Target, the mannitol-specific phosphotransferase enzyme IIA component of Mycoplasma pneumoniae: MKLLKNNIYINVYLKNKQEIFEFVFKKFKEDGAVLDSFLPAIVERDKAASVAIGNYLFLPHPVYDEIANIQKEKMVFIGLKDVINIDGQPIKFICGLALKGEHQMDALQSLAIAFSDPEEVEKLVKDKDLTQDKVLEFLAKHN

Starting antibody Fv: VH: QVQLVQSGAEVKKPGASVKVSCKAFGYTFTNYGMHWVRQAPGQGLEWVGWIALRYGYANYAQKFQGRVTMTRDTSISTAYMELSRLRSDDTAVYYCARDDFSLRRIDIWGQGTMVTVSS VL: DIQMTQSPSSVSASVGDRVTIACRASESIGDALNWYQQRPGKAPQLLIYAASNLQSGVPSRFSGSGSGTDFTLTINSLQPEDFATYYCQQSLSFPATFGGGTKLEIK

The two are predicted to dock like this:
């Protein structure tokens, strides 16, 4: 599943985990991608095992087989204005996933690759001129 | 049933190379990553590296950088680890182990491949 | 790199005992800690992921707790098959790092 340029948001001000989940849900809901039950699904997934998965990435997604609340497949990427602390981890980037089966597994692997080099992530964190195109380039550079 | 089956034991001389294979069964190979972890006799677990199996991108522990190459053949669901310029302190059991990206865990381990490096 | 320190390095215990094993990370890792059991001559097996979640098929006598830097594996009412070596491993960042192991021996 490819991330669309229109679904990349830069310099977003979000203060905490709840605001992040609500923002991600709102973006998916506005496009008709998800049912209302999607929001509690991603909250419950995070409670089981934190989706603050290191290297500045927060990754809201439902349990892999919980697909009834997904109507259209979509991804959202958010570059925060400021680094914030969530579950003891610094967070600058959020990638929300409304994906099914194989598409979710592909996105998880692509993100793991993109965020696997801490030096490259730090460069992205410190880039004061971050753009949607730079995000797409960062996510694709090891494909 | 989900399992990882590794190639057999190897005996090598210092300076040689070894290539260990790890064949996956019972699941979609390209949906996961693969760790390689070694264990010298009587010692603990040491991470060698990791490969993303769909895309072939690898990340290696610093001490192995320049001597290790991790690859895969997706058509036969097989991962490989090649270690070159072998030394006696490379003697170890080498494990492949599946990376579950969803929950960030190493959930399935191969049986191990003993690599012995001796003069 | 995130260093993982396990204690004790070995412990002697009897069947029926309760044993705790500690693991400390050199920096906060949130809940990104896994526990493995390795029986003699066997590959490691996952016991606990994300600090406290039991892997499918693992007996309920095993439990994990902790977050941040300090973590504990607890085995209640030891069974003969539990005499093995236990490793913690942080799953937050590469390089993946393991604790030095804790060998659980029959008293």
């Amino acid at each position: 599943m490819k991330l669309l340029k229109n679904n990349i948001y830069i310099n977003v001000y979000l203060k905490n985990k709840q605001e992040i989940f609500e923002f991600v849900f709102k973006k998916f809901k506005e496009d008709g991608a998800v049912l209302d039950s999607f929001l509690p699904a991603i909250v419950e997934r995070d409670k089981a095992a934190s989706v603050a998965i290191g290297n500045y990435l927060f990754l809201p997604h439902p349990v892999y087989d919980e697909i009834a609340n997904i109507q259209k497949e979509k991804m959202v990427f958010i570059g925060l204005k400021d680094v914030i602390n969530i579950d003891g981890q610094p967070i600058k980037f959020i990638c929300g996933l409304a994906l099914k089966g194989e598409h979710q597994m592909d996105a998880l692997q692509s993100l793991a690759i993109a965020f696997s080099d801490p030096e490259e992530v730090e460069k992205l964190v410190k880039d004061k001129d971050l753009t949607q195109d730079k995000v797409l380039e960062f996510l694709a550079k090891h494909n | 049933q989900v399992q990882l089956v590794q190639s057999g034991a190897e005996v090598k001389k210092p300076g040689a190379s070894v290539k260990v294979s790890c064949k996956a069964f019972g699941y979609t190979f390209t949906n996961y990553g693969m760790h390689w972890v070694r264990q010298a006799p009587g010692q603990g677990l040491e991470w060698v590296g990791w490969i993303a199996l769909r895309y072939g991108y690898a990340n290696y522990a610093q001490k192995f950088q320049g001597r290790v190459t991790m690859t895969r053949d997706t058509s036969i669901s097989t991962a490989y680890m090649e270690l070159s310029r072998l030394r006696s302190d490379d003697t170890a059991v080498y494990y492949c182990a599946r990376d579950d990206f969803s929950l960030r865990r190493i959930d399935i381990w191969g049986q191990g491949t003993m690599v012995t490096v001796s003069s | 790199d995130i260093q993982m320190t396990q204690s004790p390095s070995s412990v002697s215990a009897s069947v029926g005992d309760r044993v705790t094993i500690a693991c400390r990370a050199s920096e906060s890792i949130g809940d990104a800690l896994n526990w493995y059991q390795q029986r003699p001559g066997k590959a490691p097996q996952l016991l606990i992921y994300a600090a406290s979640n039991l892997q499918s098929g693992v007996p309920s006598r095993f439990s994990g707790s902790g977050s941040g830097t300090d973590f504990t594996l607890t085995i209640n009412s030891l069974q003969p098959e539990d005499f093995a070596t236990y490793y913690c491993q942080q799953s937050l960042s590469f390089p993946a790092t393991f604790g030095g192991g804790t060998k659980l021996e029959i008293k």

Every structure and binding outcome here is computed, not measured. Numbering is sequential along each chain; antibody residues are marked heavy or light, and all others belong to the target.

The site has two main parts. Heavy CDR-H1 and CDR-H2, with heavy F101, meet a helical stretch from E102 to I113. More of CDR-H3 and the light chain cover R45 to G54, and the light chain also reaches Q89 and S116. Each mutant is made from, and compared with, the best design so far, called the parent.

Q: Relative to the parent, is heavy W50M/L103N predicted to bind more tightly or more loosely?

A: Neither; predicted affinity is about the same, and the parent stays. Heavy W50 only grazes I113, and methionine makes no lasting contact. Heavy L103 brushes R45 and A49, asparagine just R45. Both positions probably have little to lose.

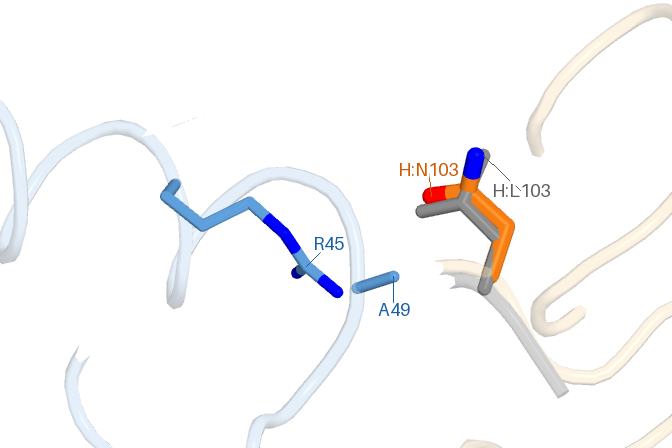
Heavy L103N near R45 and A49, with the old side chain gray, the new one orange and target residues blue. Here and below, any dashes link polar atoms that lie close in one sampled model; the text counts only contacts that most of the models share.

Q: Is heavy T30I/L103F predicted to be the better binder here?

A: Yes, predicted better, and it becomes the parent. Heavy position 30 hydrogen-bonds to Q109 through its backbone with either side chain. Heavy F103 lies against R45 and A49, which leucine hardly reached. A broad ring suits arginine's flat end and alanine's methyl group, but this pair cannot show which edit earns the gain.

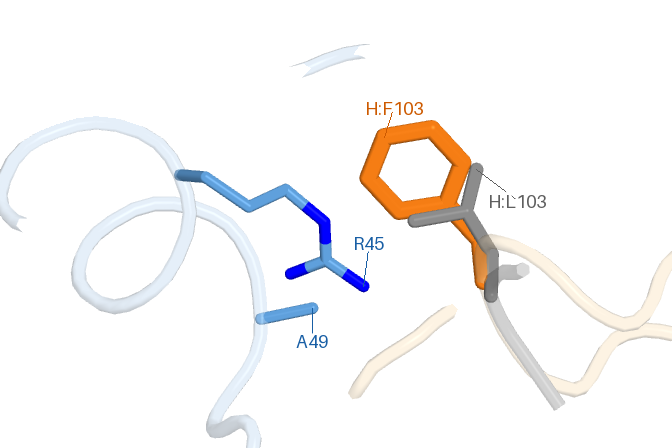
Heavy L103F beside R45 and A49.

Q: Does heavy Y32R with light I29Y/D31T hurt or help predicted binding?

A: It hurts greatly, and the edits are dropped. Heavy position 32 trades a faint touch on Q109 for packing against M105, while light position 29 stays marginal at Q89. Light D31 packed against S50 and hydrogen-bonded to its backbone; threonine merely skims S50 and D87. Heavy R104 also loses its bond to the I53 backbone, suggesting a loosened hold on this target loop.

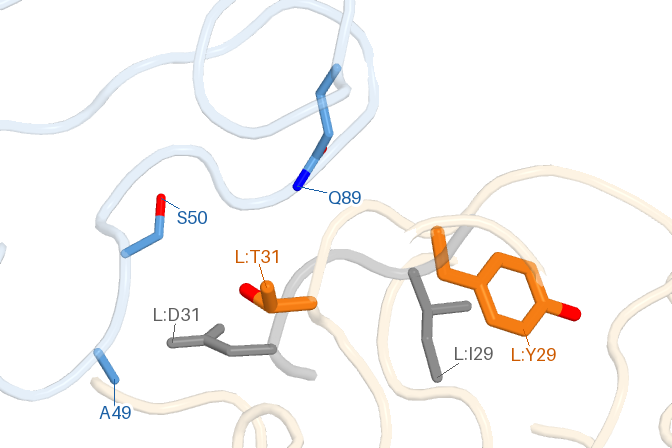
Light D31T/I29Y with A49, S50 and Q89.

Q: Is heavy A52N/Y55K/F103Y expected to bind more strongly than the parent?

A: No, it is predicted to be far weaker. In CDR-H2, heavy Y55 hydrogen-bonded to D106 and S110 and lay along the helix; lysine bonds only to N143. Heavy N52 keeps I113 but loses Q109, and heavy Y103 keeps R45 but loses A49. The backbone bonds from heavy L53 and heavy R54 to Q109 vanish too, perhaps because replacing the small alanine displaces the loop.

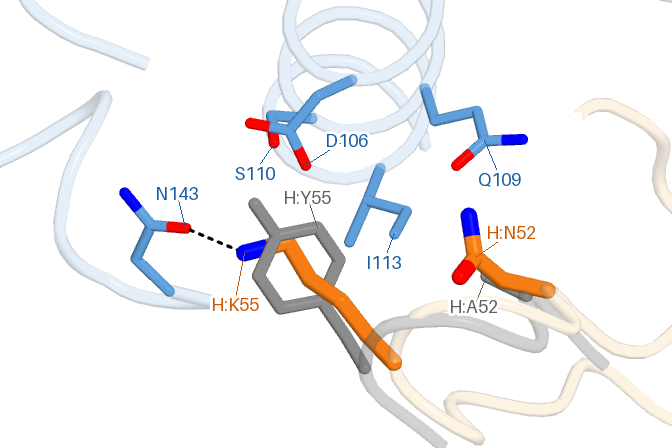
Heavy Y55K/A52N with D106, Q109, S110, I113 and N143.

Q: Is heavy A52Y/F101S/S102P modelled as a tighter or a looser binder than the parent?

A: Much looser, by prediction. In the parent, heavy A52 sits against Q109 and I113, heavy F101 covers Q109 and A112, and the heavy S102 backbone bonds to R45. The mutant cannot be placed reliably, so its contacts are unknown. Crowding by tyrosine, loss of the phenyl ring and proline's constrained backbone are all possible causes.

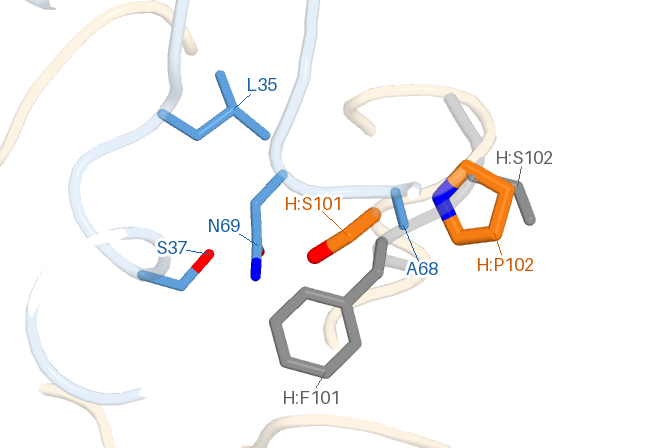
Heavy F101S/S102P, with the parent laid onto the new pose, near L35, S37, A68 and N69.

Q: Is heavy I106L predicted to improve on the parent?

A: Yes, slightly, and it is carried forward. Neither side chain at this CDR-H3 position keeps contact with the target. Elsewhere, heavy Y32 now meets M105, heavy F101 reaches L108, and heavy S102 adds a hydrogen bond to R45. The effect seems indirect, perhaps through how the loop settles.

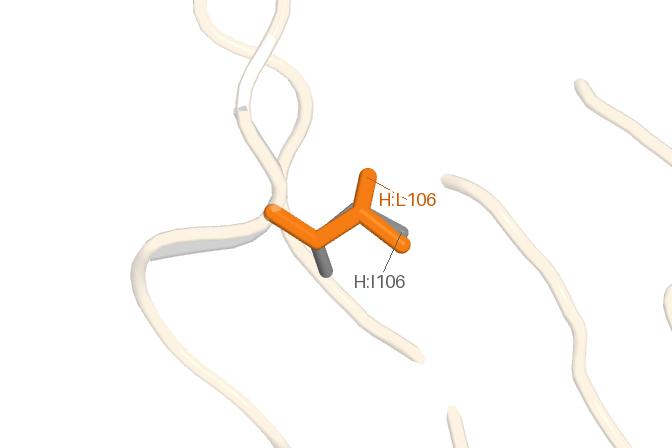
Heavy I106L, with no target residue near enough to draw.

Q: Does heavy Y55P/S102Q help or hurt modelled binding?

A: Neither, so the parent stands. Heavy P55 gives up tyrosine's bonds to D106 and S110 and rests against I113 and N143. Heavy Q102 keeps the backbone bond to R45 but exchanges serine's side-chain bonds to R45 and H61 for packing against Y64 and L108. Heavy N59 gains a bond to S116, and the gains may offset the losses.

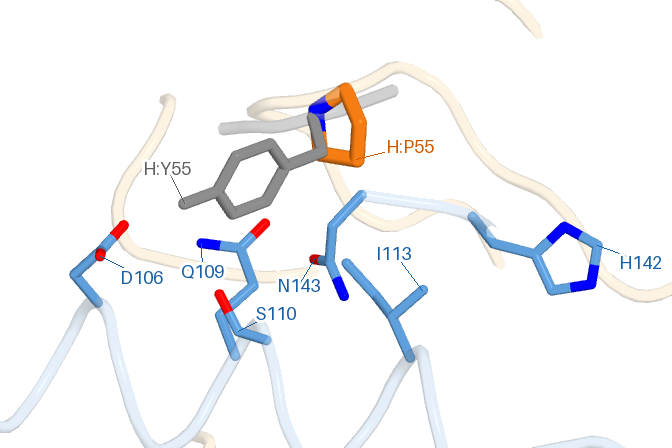
Heavy Y55P with D106, Q109, S110, I113, H142 and N143.

Q: Is heavy W50M/Y55H with light D31Y a stronger predicted binder than the parent?

A: No, it is computed to be much weaker. Heavy M50 sheds only faint contacts, and heavy H55 retains Q109, S110 and I113 while losing D106. Light Y31 leaves A49 and S50 for D87. Since heavy W50M and loss of the D106 bond were each tolerated in earlier combinations, suspicion falls on the bulky light-chain tyrosine.

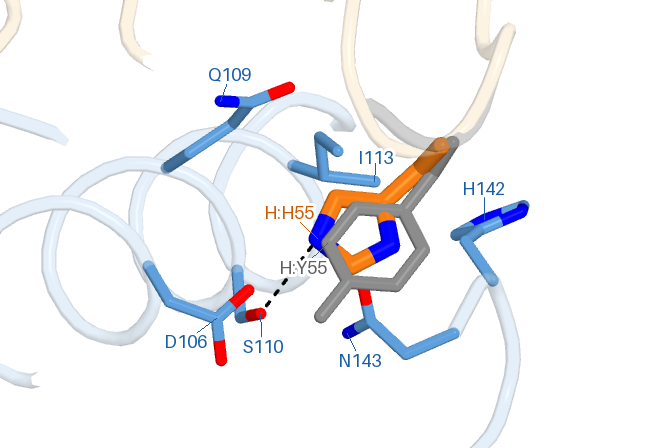
Heavy Y55H with D106, Q109, S110, I113, H142 and N143.

Q: Is predicted binding tighter or looser for heavy M34I/Y57F with light D31N?

A: Looser in the prediction, so none is kept. Heavy position 34 stays off the target, and heavy F57 meets I113 and H142 as tyrosine did. Light N31 preserves the S50 backbone bond and adds one to A48, but stops packing against S50, while light L92 loses G54. Aspartate's charge may matter, though an internal effect of heavy M34I is also possible.

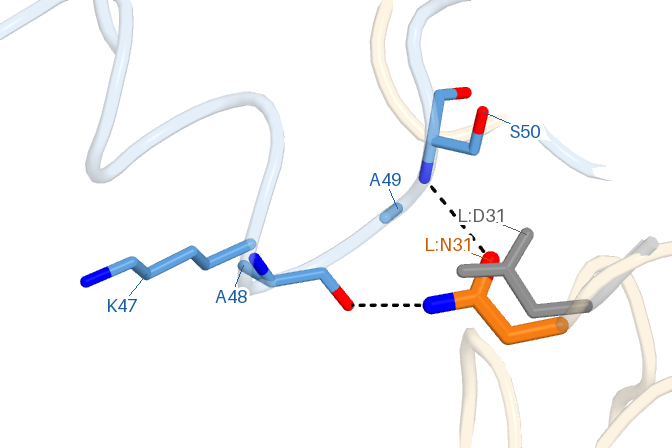
Light D31N beside K47, A48, A49 and S50.

Q: Is heavy Y55R/Y57F predicted to be the better binder?

A: No, predicted comparable, and the parent remains. Heavy R55 lies against I113 and N143 without tyrosine's hydrogen bonds, which again look dispensable. Heavy F57 holds I113 and H142, suggesting that the ring matters more there than the hydroxyl.

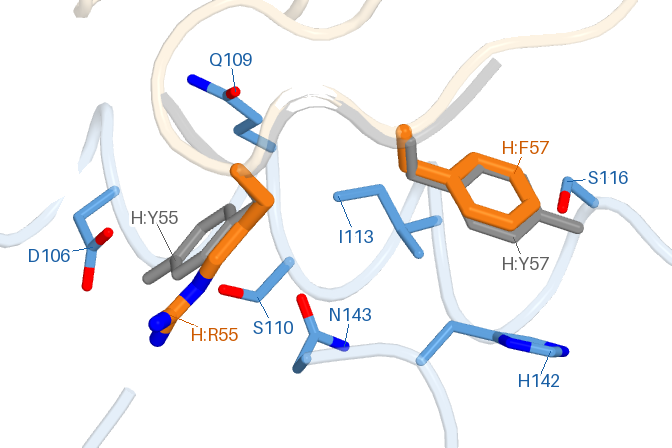
Heavy Y55R/Y57F with D106, Q109, S110, I113, S116, H142 and N143.

Q: Does light D31S hurt or help computed binding?

A: It hurts, and aspartate stays. Serine only grazes S50, losing the backbone hydrogen bond and the packing against A49 and S50. Light S28 and light L92 lose contacts with Q89 and I53, respectively, and new CDR-H3 contacts with Y64 apparently do not compensate. This lone edit shows that light position 31 matters, probably because aspartate has the reach and hydrogen-bond acceptors to engage the loop.

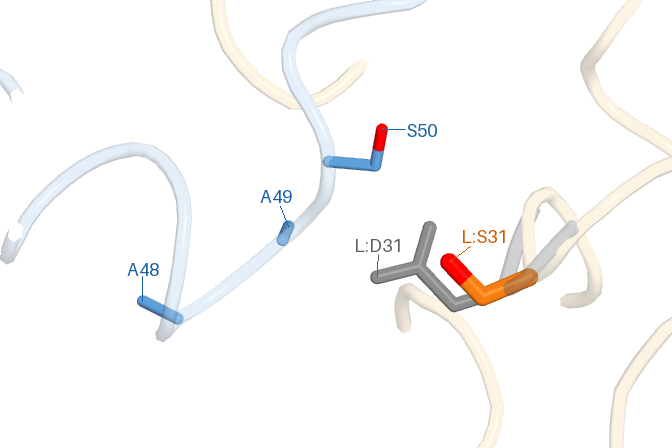
Light D31S beside A48, A49 and S50.

Q: Is heavy Y57F/R105K with light F94Y expected to bind more strongly than the parent?

A: Yes, it is predicted slightly stronger and becomes the parent. Heavy F57 adds S116 to its contacts with I113 and H142, while light position 94 lets go of S116. Heavy position 105 has no stable contact before or after, and heavy N31 gains packing against E102. These small shifts do not single out a responsible edit.

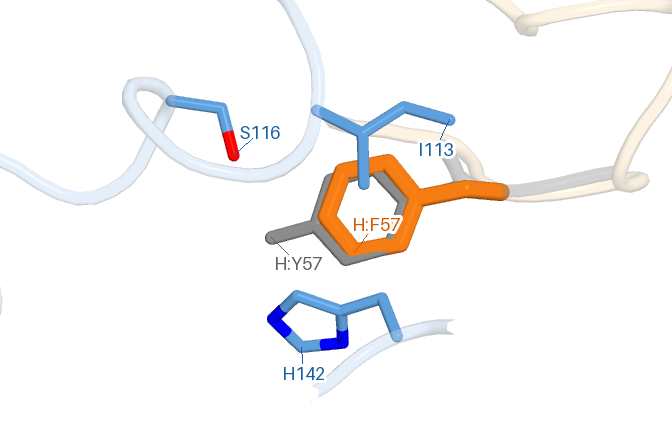
Heavy Y57F with I113, S116 and H142.

Q: Relative to this parent, is heavy F103Y a tighter or a looser predicted binder?

A: Neither; computed affinity roughly matches, and phenylalanine is retained. Both rings rest against R45 and A49, so the hydroxyl seems to add little. This also hints that heavy A52N or heavy Y55K drove the large loss when they accompanied this edit.

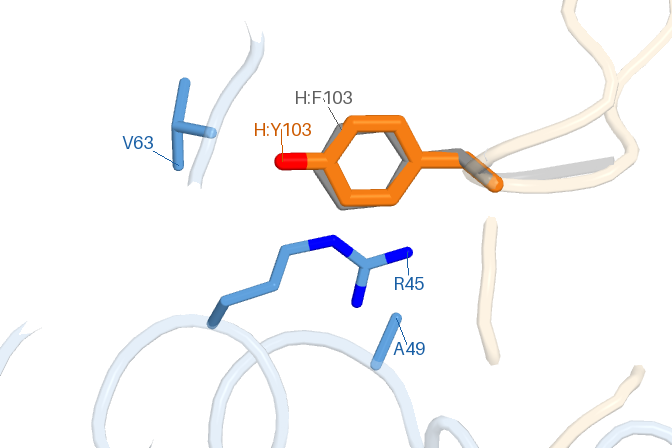
Heavy F103Y with R45, A49 and V63.

Q: Is heavy I30T/Y55R/F101L predicted to bind better?

A: No, predicted similar, and the parent is unchanged. Heavy T30 keeps the backbone bond to Q109. Heavy R55 this time forms a salt bridge with D106 and hydrogen bonds to Q109, S110 and N143. Heavy L101 still meets Q109 but lacks phenylalanine's reach to L108 and A112. Added polar contacts may balance lost hydrophobic packing.

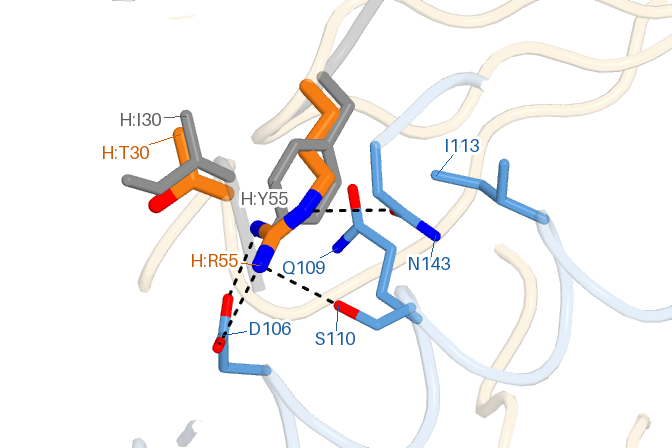
Heavy Y55R/I30T with D106, Q109, S110, I113 and N143.

Q: Does light S91G help or hurt predicted binding?

A: Neither, and serine stays. This CDR-L3 position has no persistent target contact in either form, which probably explains the tolerance. Heavy N31 loses its packing against E102 at no evident cost.

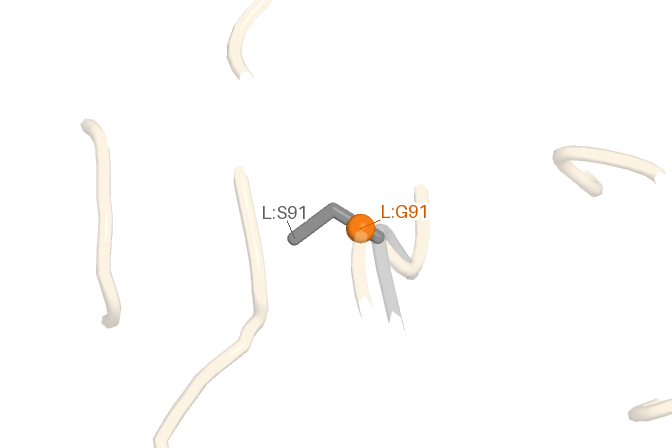
Light S91G, with no target residue near enough to draw.

Q: Is heavy F103L modelled as a stronger binder than the parent?

A: No, it is modelled as about equivalent and is not adopted. Restoring leucine reduces the packing against R45 and A49 to a glancing touch. The ring therefore looks unnecessary in this parent, a caution against crediting it alone for the earlier gain from heavy T30I/L103F.

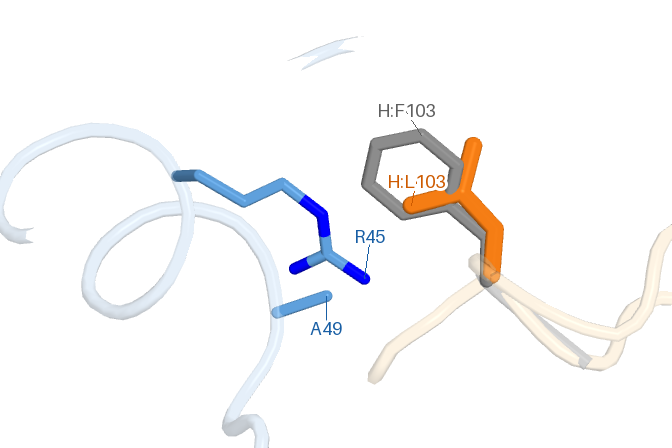
Heavy F103L beside R45 and A49.

Q: Is light I29L/L92F expected to bind more tightly or more loosely than the parent?

A: More loosely, by prediction, so it is set aside. Light I29 only brushed Q89; leucine makes a backbone bond to it, while light S28 shifts its bonding from Q89 to G88. Light F92 keeps G54 and Q89 but loses I53. The ring may fit poorly between these loops, although other mutants lose the I53 contact harmlessly, leaving the cause uncertain.

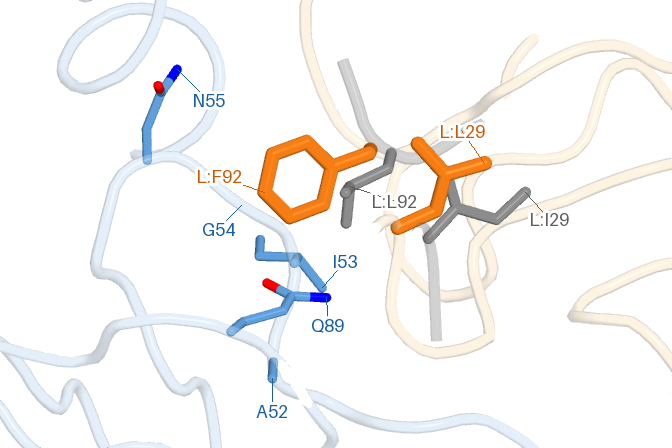
Light L92F/I29L with A52, I53, G54, N55 and Q89.

Q: Is heavy N31R predicted to be the better binder here?

A: No, predicted worse, and asparagine stays. Arginine keeps the packing against E102 and M105 and adds a salt bridge to E102, while heavy Y55 loses its bond to D106. That loss is tolerated elsewhere, so the contacts explain little. The salt bridge may not repay the cost of desolvating and ordering a long side chain.

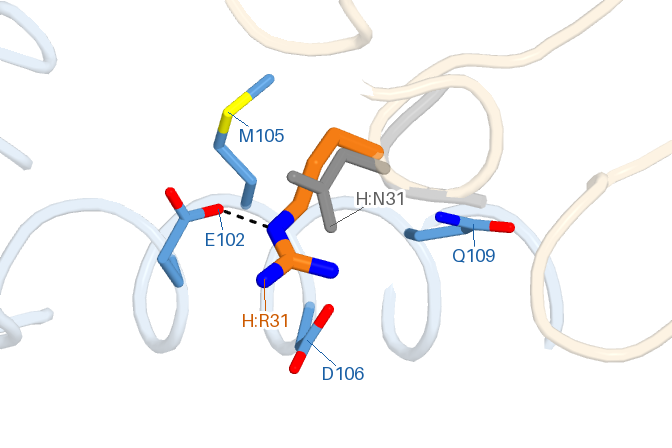
Heavy N31R with E102, M105, D106 and Q109.

The best design carries heavy T30I/Y57F/L103F/R105K/I106L and light F94Y. It has a confidently modelled interface and is predicted to bind far better than the start.

Final sequence: VH: QVQLVQSGAEVKKPGASVKVSCKAFGYTFINYGMHWVRQAPGQGLEWVGWIALRYGFANYAQKFQGRVTMTRDTSISTAYMELSRLRSDDTAVYYCARDDFSFRKLDIWGQGTMVTVSS VL: DIQMTQSPSSVSASVGDRVTIACRASESIGDALNWYQQRPGKAPQLLIYAASNLQSGVPSRFSGSGSGTDFTLTINSLQPEDFATYYCQQSLSYPATFGGGTKLEIK

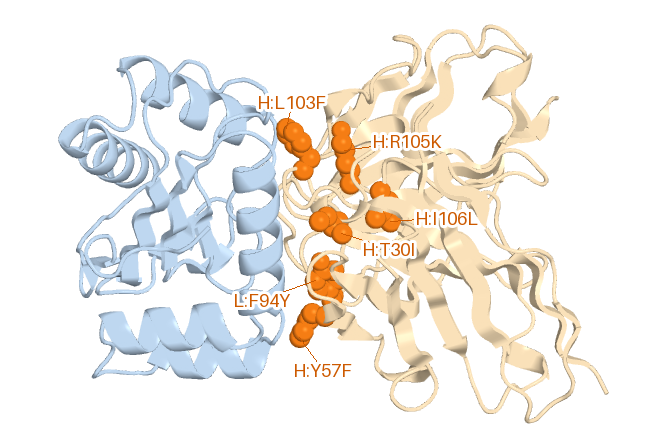
The final complex, with the target pale blue, the antibody pale orange and side chains that differ from the start as orange spheres.

Along the target helix, the predictions favor backbone hydrogen bonds to Q109 from heavy positions 30, 53 and 54, a positive heavy R54 opposite D106, and nonpolar packing from heavy positions 57 and 101. Heavy position 52 seems best kept small, though larger residues appear only alongside other edits. Heavy position 55 is more permissive: mutants with proline or arginine hold level and still cover I113.

Across the rest of the site, the clearest predicted preference is aspartate at light position 31, against A49 and S50; every mutant replacing it fares worse. Heavy S102 and heavy R104 supply hydrogen bonds to R45, H61 and the I53 backbone, and light L92 provides aliphatic packing. Heavy position 103 accepts phenylalanine, tyrosine or leucine, and leucine at heavy position 106 helps slightly without touching the target. The predictions argue against arginine at heavy position 31, the light I29L/L92F pair, and enlarging heavy A52 while remodelling CDR-H3.